A minibinder for the ascorbate-specific PTS system EIIA component

The target is the ascorbate-specific EIIA component of a phosphotransferase system (PTS) from Bacillota. Binding has not been measured; all structures and outcomes here are computed predictions.

Target sequence: MSDLIKKELIRIEDHANDWKDAIRIAAKSLLDNGYINEQYVEDMIKSVEDAGPYIVLAPNIAVPHARPNGNVDKMAISLTKLNEAVNFRNEEEDEDNWVRILFCLAAVDSSSHIVALQQLAVLLDSDEITDELINAKTEDEMLDIINKKLEEGNDD

Starting design: MTEEELIQDFIELMEDYARNLREVNREARKAKRDIKKHLKLMKKADVKSAKDVVWEIGTIVVFFSYRNKEVDEKVLKRLEEIMKELEEKD

The two are predicted to dock like this:
Amino acid sequence: MSDLIKKELIRIEDHANDWKDAIRIAAKSLLDNGYINEQYVEDMIKSVEDAGPYIVLAPNIAVPHARPNGNVDKMAISLTKLNEAVNFRNEEEDEDNWVRILFCLAAVDSSSHIVALQQLAVLLDSDEITDELINAKTEDEMLDIINKKLEEGNDD
Amino acid sequence: MTEEELIQDFIELMEDYARNLREVNREARKAKRDIKKHLKLMKKADVKSAKDVVWEIGTIVVFFSYRNKEVDEKVLKRLEEIMKELEEKD
């Protein structure tokens, strides 16, 4: 069993109104379960406003995050699938960044942040895993996909 | 597997690798731009703290590096298998 993403932090949503709404949607399970406060959500949004959509780290995938500043209670990752893609558009570069999958990352320190990123990067090593997540119909299916992929990596 | 099946697997593997190389290049260009943008923000008075910039550049670097490392390793492993199996059919 993997502790990377807990089932209660996996949500399937139909649509987001824009990229800000997508970040709020992705953060909601973390808020509801007490992992972060509202300031963390605002920090994530402001960081993208200031720097552009650097959090789109792979095709179809955004990893909303911010450096903690008293606003993360403990380490957690949420997973949100949007049935309709949202555009994290980079206006400066005239570039579309369509996103269907959001991993919202809340870490209490740099060590846990780096470890979580390493695990996410290994989990998301191909378009195949991304396509499986996009095609999943339930949160249980998404959890099974993630756990199966992580078990392949943990068997060494 | 027959030799024909192994050759077809090799063709598909190489086509996927070529596609992956194009994606890696796109991701690398974006990472470079994002890093440069963050470094510029660090130089502005109080727009973004140095600690925040280090955190966010670290995020970009770690994710890009590990994602691409794993993809290369998987292709190399399968390529070695195909080459070995073809040798065994001589």

The 90-residue binder lays its third helix across the target. There, Trp55 and Thr59 hydrogen-bond to target His113, Glu56 bonds to target Ser47 and Tyr54, and Val62 and Phe63 meet hydrophobic side chains. The second helix runs past target Ala51, Tyr54 and the acidic stretch from Glu92 to Glu95. Each round edits the parent sequence, the best design so far.

1. With alanine in place of Phe63 and leucine in place of Val71, the binder is predicted to bind far less avidly than the parent sequence. Phe63 had nestled among target Leu57, Leu120, Ala121 and Leu124, and Val71 against target Asp125. No reliable pose emerges, but alanine plausibly leaves the hydrophobic patch unfilled.

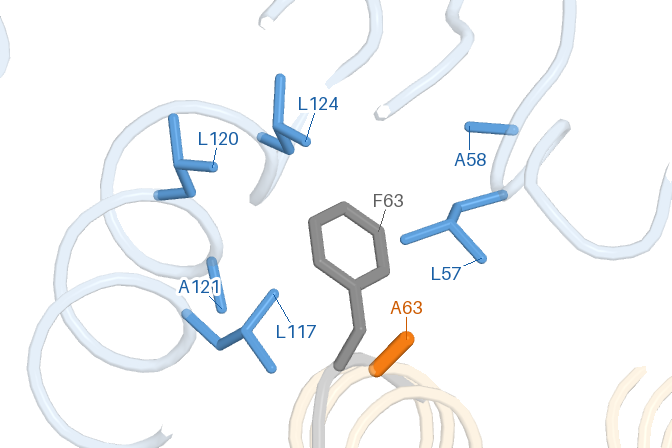
Alanine (orange) in place of binder Phe63 (gray), with target Leu57, Leu120, Ala121 and Leu124 in blue. These views use one predicted model apiece and draw its polar contacts as dashes; the text counts only contacts that most of the models share.

2. Glutamate in place of Arg33, with valine in place of Phe63, likely disfavors complex formation strongly. The variant cannot be placed with confidence. Arg33 had formed a salt bridge with target Glu95, which glutamate might repel, and valine may be too small to replace the ring.

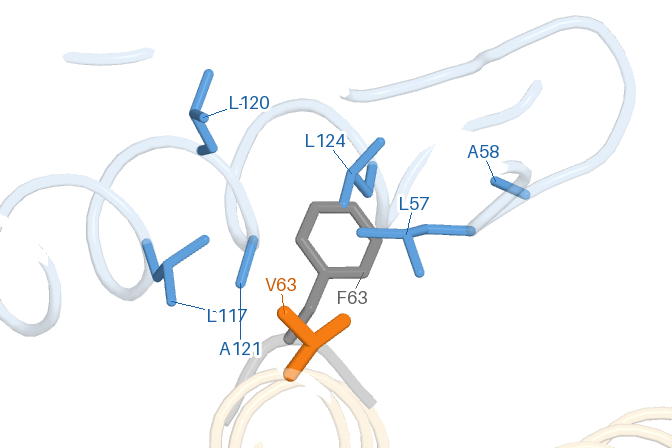
Valine in place of binder Phe63, with target Leu57, Leu120, Ala121 and Leu124.

3. Valine in place of Glu23 and phenylalanine in place of Tyr66 make predicted binding worse. Glu23 had been near the like charge of target Asp127, and Tyr66 against target Gln118. Removing a possible repulsion is not enough here, and the uncertain pose leaves the cause open.

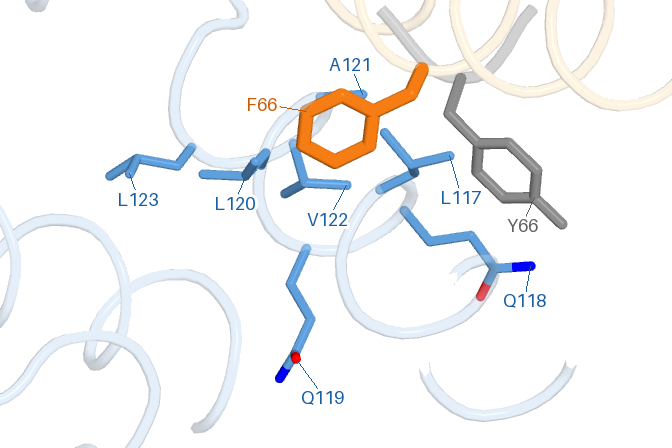
Phenylalanine in place of binder Tyr66, overlaid on the parent pose near target Gln118.

4. Introducing phenylalanine in place of Tyr66 and alanine in place of Val71 lowers the expected affinity. The pose is too doubtful to show what becomes of the contacts with target Gln118 and Asp125. Both rounds that remove the tyrosine hydroxyl lose ground, hinting that it suits the polar glutamine, though neither isolates it.

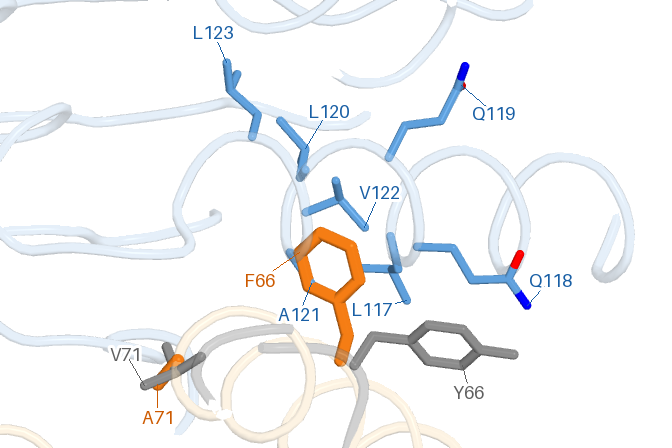
Phenylalanine in place of binder Tyr66 and alanine in place of Val71, overlaid on the parent pose near target Gln118 and Val122.

5. With tyrosine in place of Trp55 and threonine in place of Lys74, the binder is expected to bind about as avidly as the parent sequence. Tyrosine still covers target Ala66, Arg67, Pro68, Ser110 and His113, but lacks the hydrogen bond to His113. Threonine gives up both a salt bridge to target Asp125 and a like-charge approach to target Lys149, changes that may cancel.

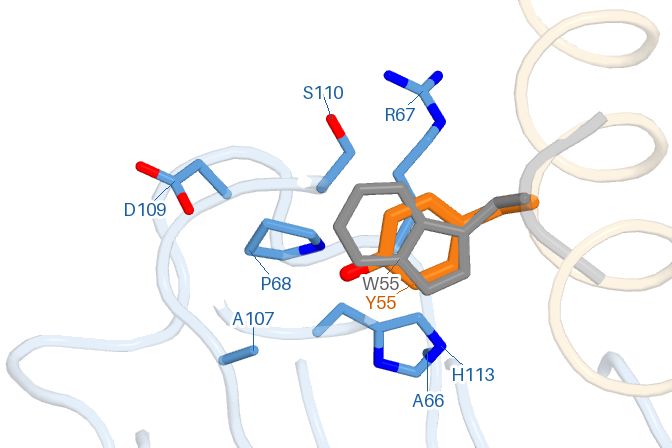
Tyrosine in place of binder Trp55, with target Ala66, Arg67, Pro68 and His113.

6. Serine in place of Arg33, with glutamate in place of Leu41, likely disfavors complex formation by a wide margin. No dependable pose results. Serine cannot keep the salt bridge to target Glu95, and glutamate brings a possibly repulsive charge to where leucine had rested on target Asp50 and Ala51.

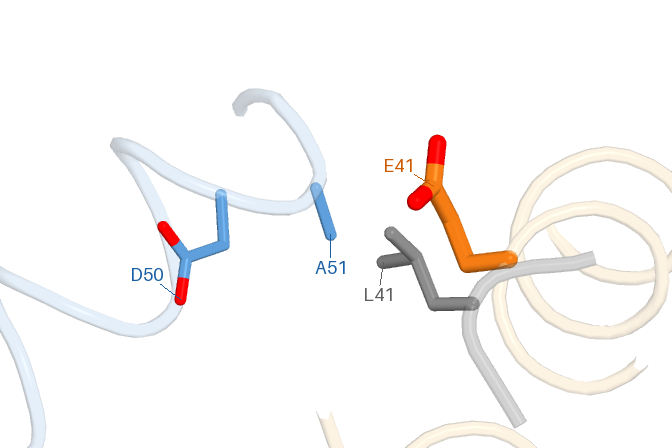
Glutamate in place of binder Leu41, with target Asp50 and Ala51.

7. Aspartate in place of Glu70 and leucine in place of Lys74 make little difference to predicted binding. Their respective contacts with target Val122 and Asp125 lapse, as does the hydrogen bond from binder Thr59 to target His65. The Lys74 salt bridge again appears dispensable.

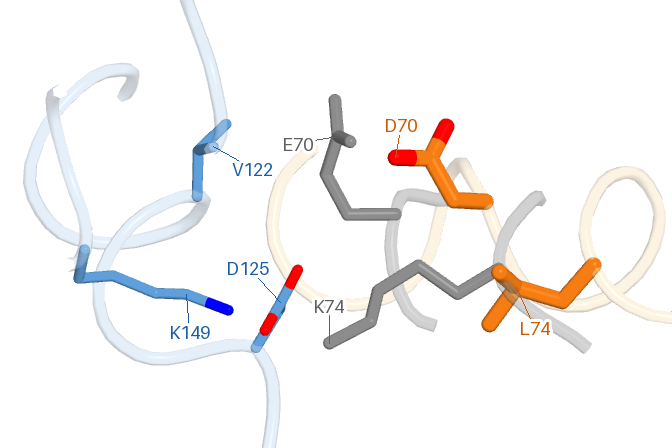
Aspartate in place of binder Glu70 and leucine in place of Lys74, with target Val122, Asp125 and Lys149.

8. Introducing phenylalanine in place of Arg33 and isoleucine in place of Leu41 greatly raises the predicted affinity, and both edits enter the parent sequence. Phe33 keeps contact with target Glu93 but has no bridge to Glu95, while Ile41 keeps target Ala51 and leaves Asp50. Elsewhere, binder Trp55 gains a hydrogen bond to the backbone of target Ala66, and binder Phe64 reaches target Leu57, although binder Asp34 and Ile60 leave target Tyr54. Better overall seating may explain the gain, which cannot be assigned to either edit alone.

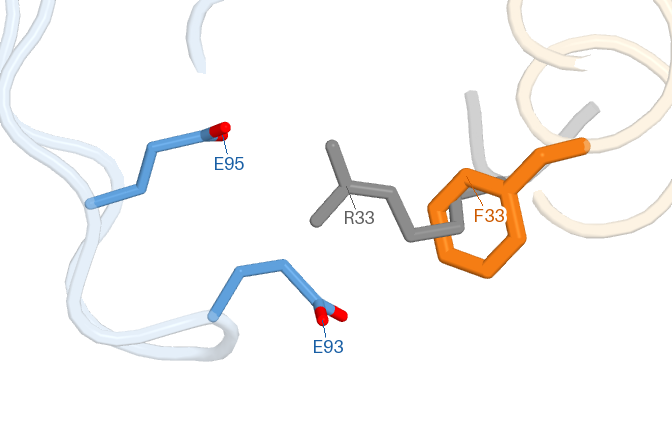
Phenylalanine in place of binder Arg33, with target Glu93 and Glu95.

9. With valine in place of Phe64 and leucine in place of Glu80, the binder is predicted to bind far less avidly than the new parent sequence. Val64 no longer reaches target Leu57. Glu80 had hydrogen-bonded to target Ser111 and leaned on Ile114, whereas leucine, with no polar group, only grazes target Ser111 and Val115. The pose shifts, and binder Lys37 loses its salt bridge to target Glu92.

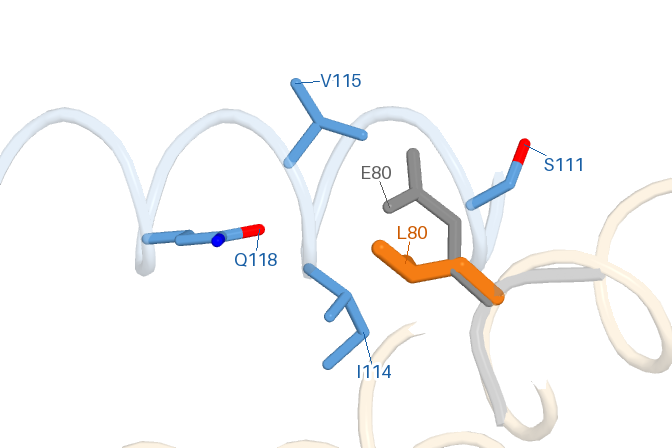
Leucine in place of binder Glu80, with the old binder overlaid on the new pose beside target Ser111, Ile114 and Val115.

10. Phenylalanine in place of Val62, with glycine in place of Phe64, likely leaves complex formation about unchanged. Phe62 retains target Ile114 but not Leu117, Gly64 loses target Leu57, and binder Ile60 returns to target Tyr54. The ring at 64 thus seems inessential, at least in this combination.

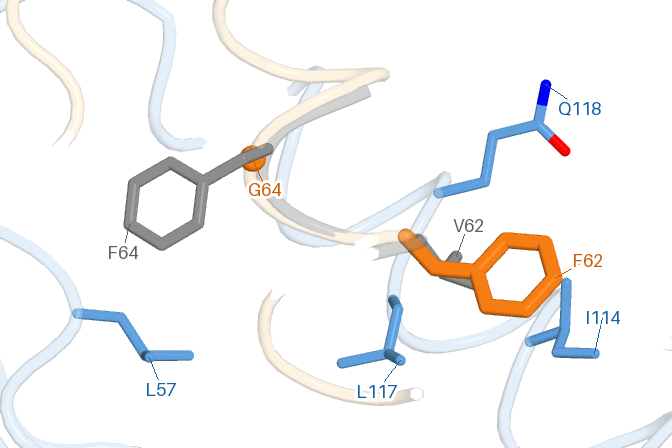
Phenylalanine in place of binder Val62 and glycine in place of Phe64, with target Leu57, Ile114 and Leu117.

11. Leucine in place of His38 and glutamate in place of Trp55 make predicted binding better, and both are carried forward. Leu38 leaves target Ala51 but stays on Tyr54, whose ring suits a nonpolar neighbor. Glu55 covers less surface than tryptophan, yet keeps a hydrogen bond to target His113 and lies against target His65 and Arg67, where negative charge may be welcome. Binder Lys37 moves its salt bridge from target Glu92 to Glu93, and binder Asp52 loses its bridge to target Arg67.

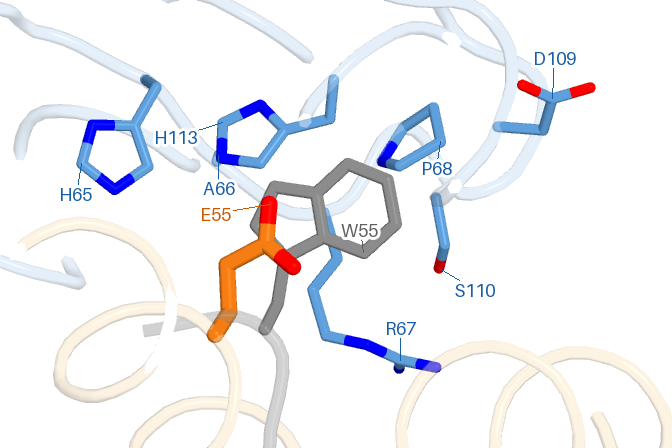
Glutamate in place of binder Trp55, with target His65, Arg67 and His113.

12. Introducing asparagine in place of Asp34 and tryptophan in place of Glu55 keeps the computed affinity about level, and the parent sequence stands. Asn34 rests on target Tyr54 as aspartate did. Tryptophan spreads back over target Pro68, Asp109 and Ser110 without the hydrogen bond to His113. Broad packing and polar bonding may be comparable options here, which cautions against crediting the previous gain to Glu55 alone.

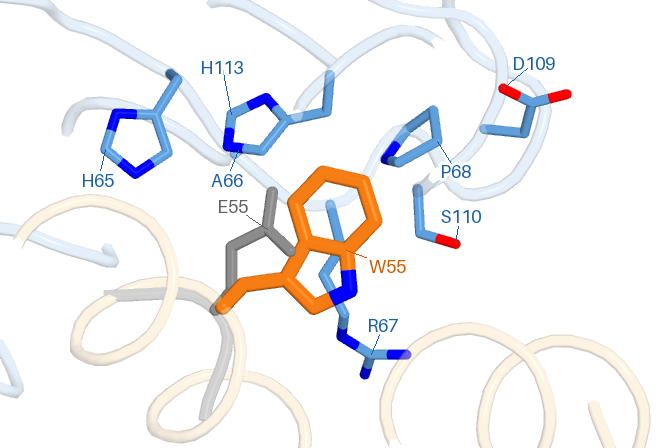
Tryptophan in place of binder Glu55, with target Arg67, Pro68, Asp109, Ser110 and His113.

13. With glutamate in place of Asp34 and methionine in place of Glu87, the binder is expected to bind less avidly than the parent sequence. Glu34 approaches the like charge of target Glu95, and both it and binder Leu38 lose target Tyr54. Met87 touches target Pro68 and Asp109 but cannot reproduce the hydrogen bonds of Glu87 to the side chain and backbone of target Ser110. Either edit could be responsible.

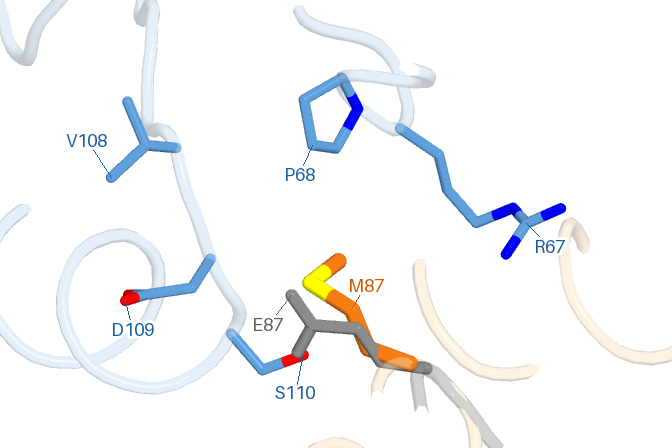
Methionine in place of binder Glu87, with target Pro68, Asp109 and Ser110.

14. Phenylalanine in place of Glu56, with histidine in place of Phe63, likely disfavors complex formation severely. In a different pose, Phe56 trades hydrogen bonds to target Ser47 and His65 for packing against target residues including Tyr54, Leu57 and Leu117. The more polar His63 leaves the target leucines and touches only Ala121 and Val122. The new hydrophobic contacts apparently do not repay these losses.

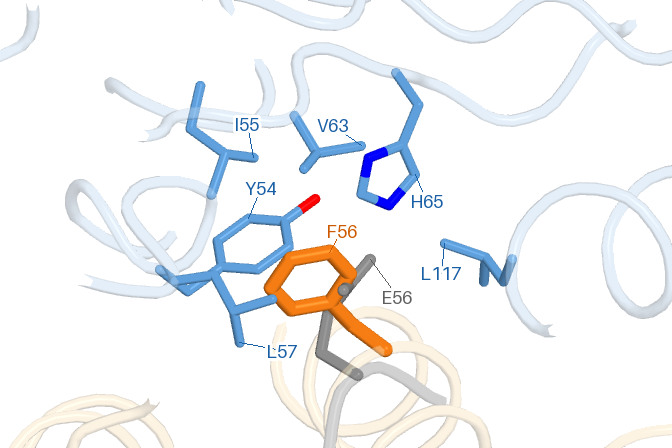
Phenylalanine in place of binder Glu56, with the old binder overlaid on the new pose among target Tyr54, Leu57, His65 and Leu117.

15. Tryptophan in place of Lys51 and threonine in place of Glu56 make modelled binding far worse. Trp51 lies against target Ala66 and Arg67, removing a like-charge pairing with the latter. Thr56 touches target Tyr54 but seems too short to keep the bonds to Ser47 and His65. Binder Phe33, Asp34 and Ile41 also lose their contacts, suggesting a loosened second helix.

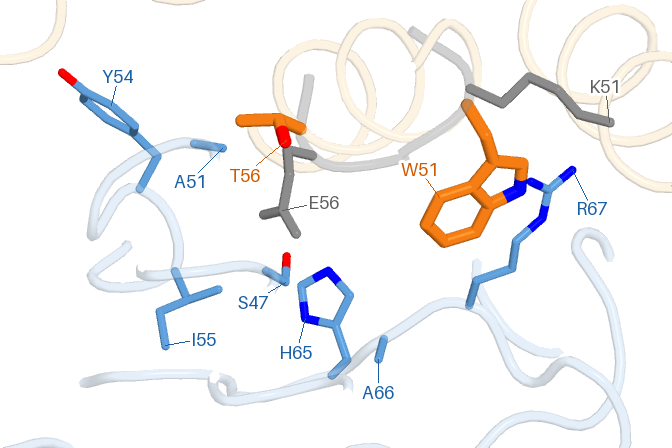
Threonine in place of binder Glu56 and tryptophan in place of Lys51, with target Ser47, Tyr54, His65 and Arg67.

16. Introducing histidine in place of Lys84 and glutamine in place of Asp90 lowers the predicted affinity. Position 84 only brushes the target near Ser110 with either residue. Asp90 had formed a salt bridge with target Arg67, whereas neutral glutamine scarcely reaches Arg67 and Asn69. That lost pairing may contribute, even though binder Asp52 regains a bridge to the same arginine.

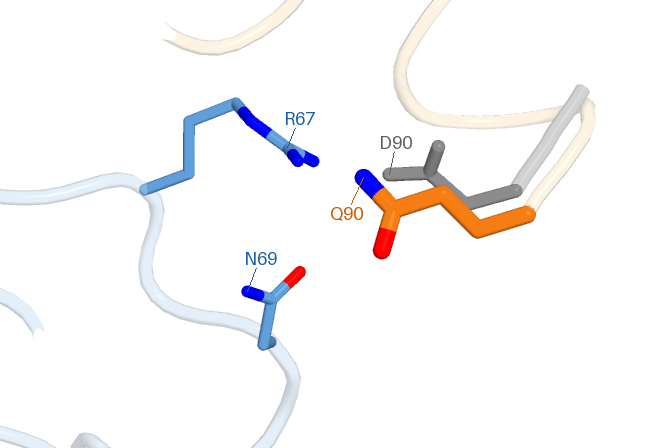
Glutamine in place of binder Asp90, with target Arg67 and Asn69.

The best design comes from round 11 and is predicted to bind far better than the start. It carries phenylalanine in place of Arg33, leucine in place of His38, isoleucine in place of Leu41 and glutamate in place of Trp55.

Final design: MTEEELIQDFIELMEDYARNLREVNREARKAKFDIKKLLKIMKKADVKSAKDVVEEIGTIVVFFSYRNKEVDEKVLKRLEEIMKELEEKD

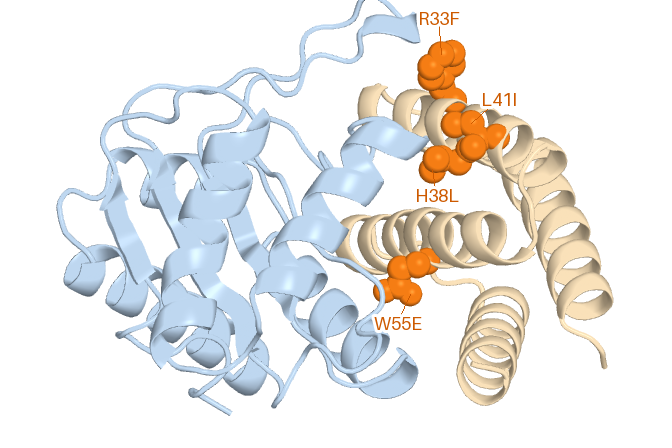
The whole final complex, with the target pale blue, the binder pale orange and side chains that differ from the start as orange spheres.

Because every round pairs two edits, preferences at single positions remain inferences. On the binder's third helix, the predictions favor a large nonpolar ring at 63 for target Leu57, Leu120 and Leu124, glutamate at 56 for target Ser47 and His65, and tyrosine at 66 beside target Gln118. Binder Thr59, never edited, bonds to target His65 and His113. Position 55 accepts glutamate or an aromatic side chain, and 70 and 74 appear tolerant.

On the flanks, the predictions favor nonpolar residues at binder positions 33, 38 and 41, against target Glu93, Tyr54 and Ala51 respectively. They also favor keeping the binder's carboxylates at 80, 87 and 90, near target Ile114, Ser110 and Arg67. They disfavor a smaller or more polar residue at 63, loss of the hydrogen bonds at 56, and acidic side chains brought toward target Asp50 or Glu95.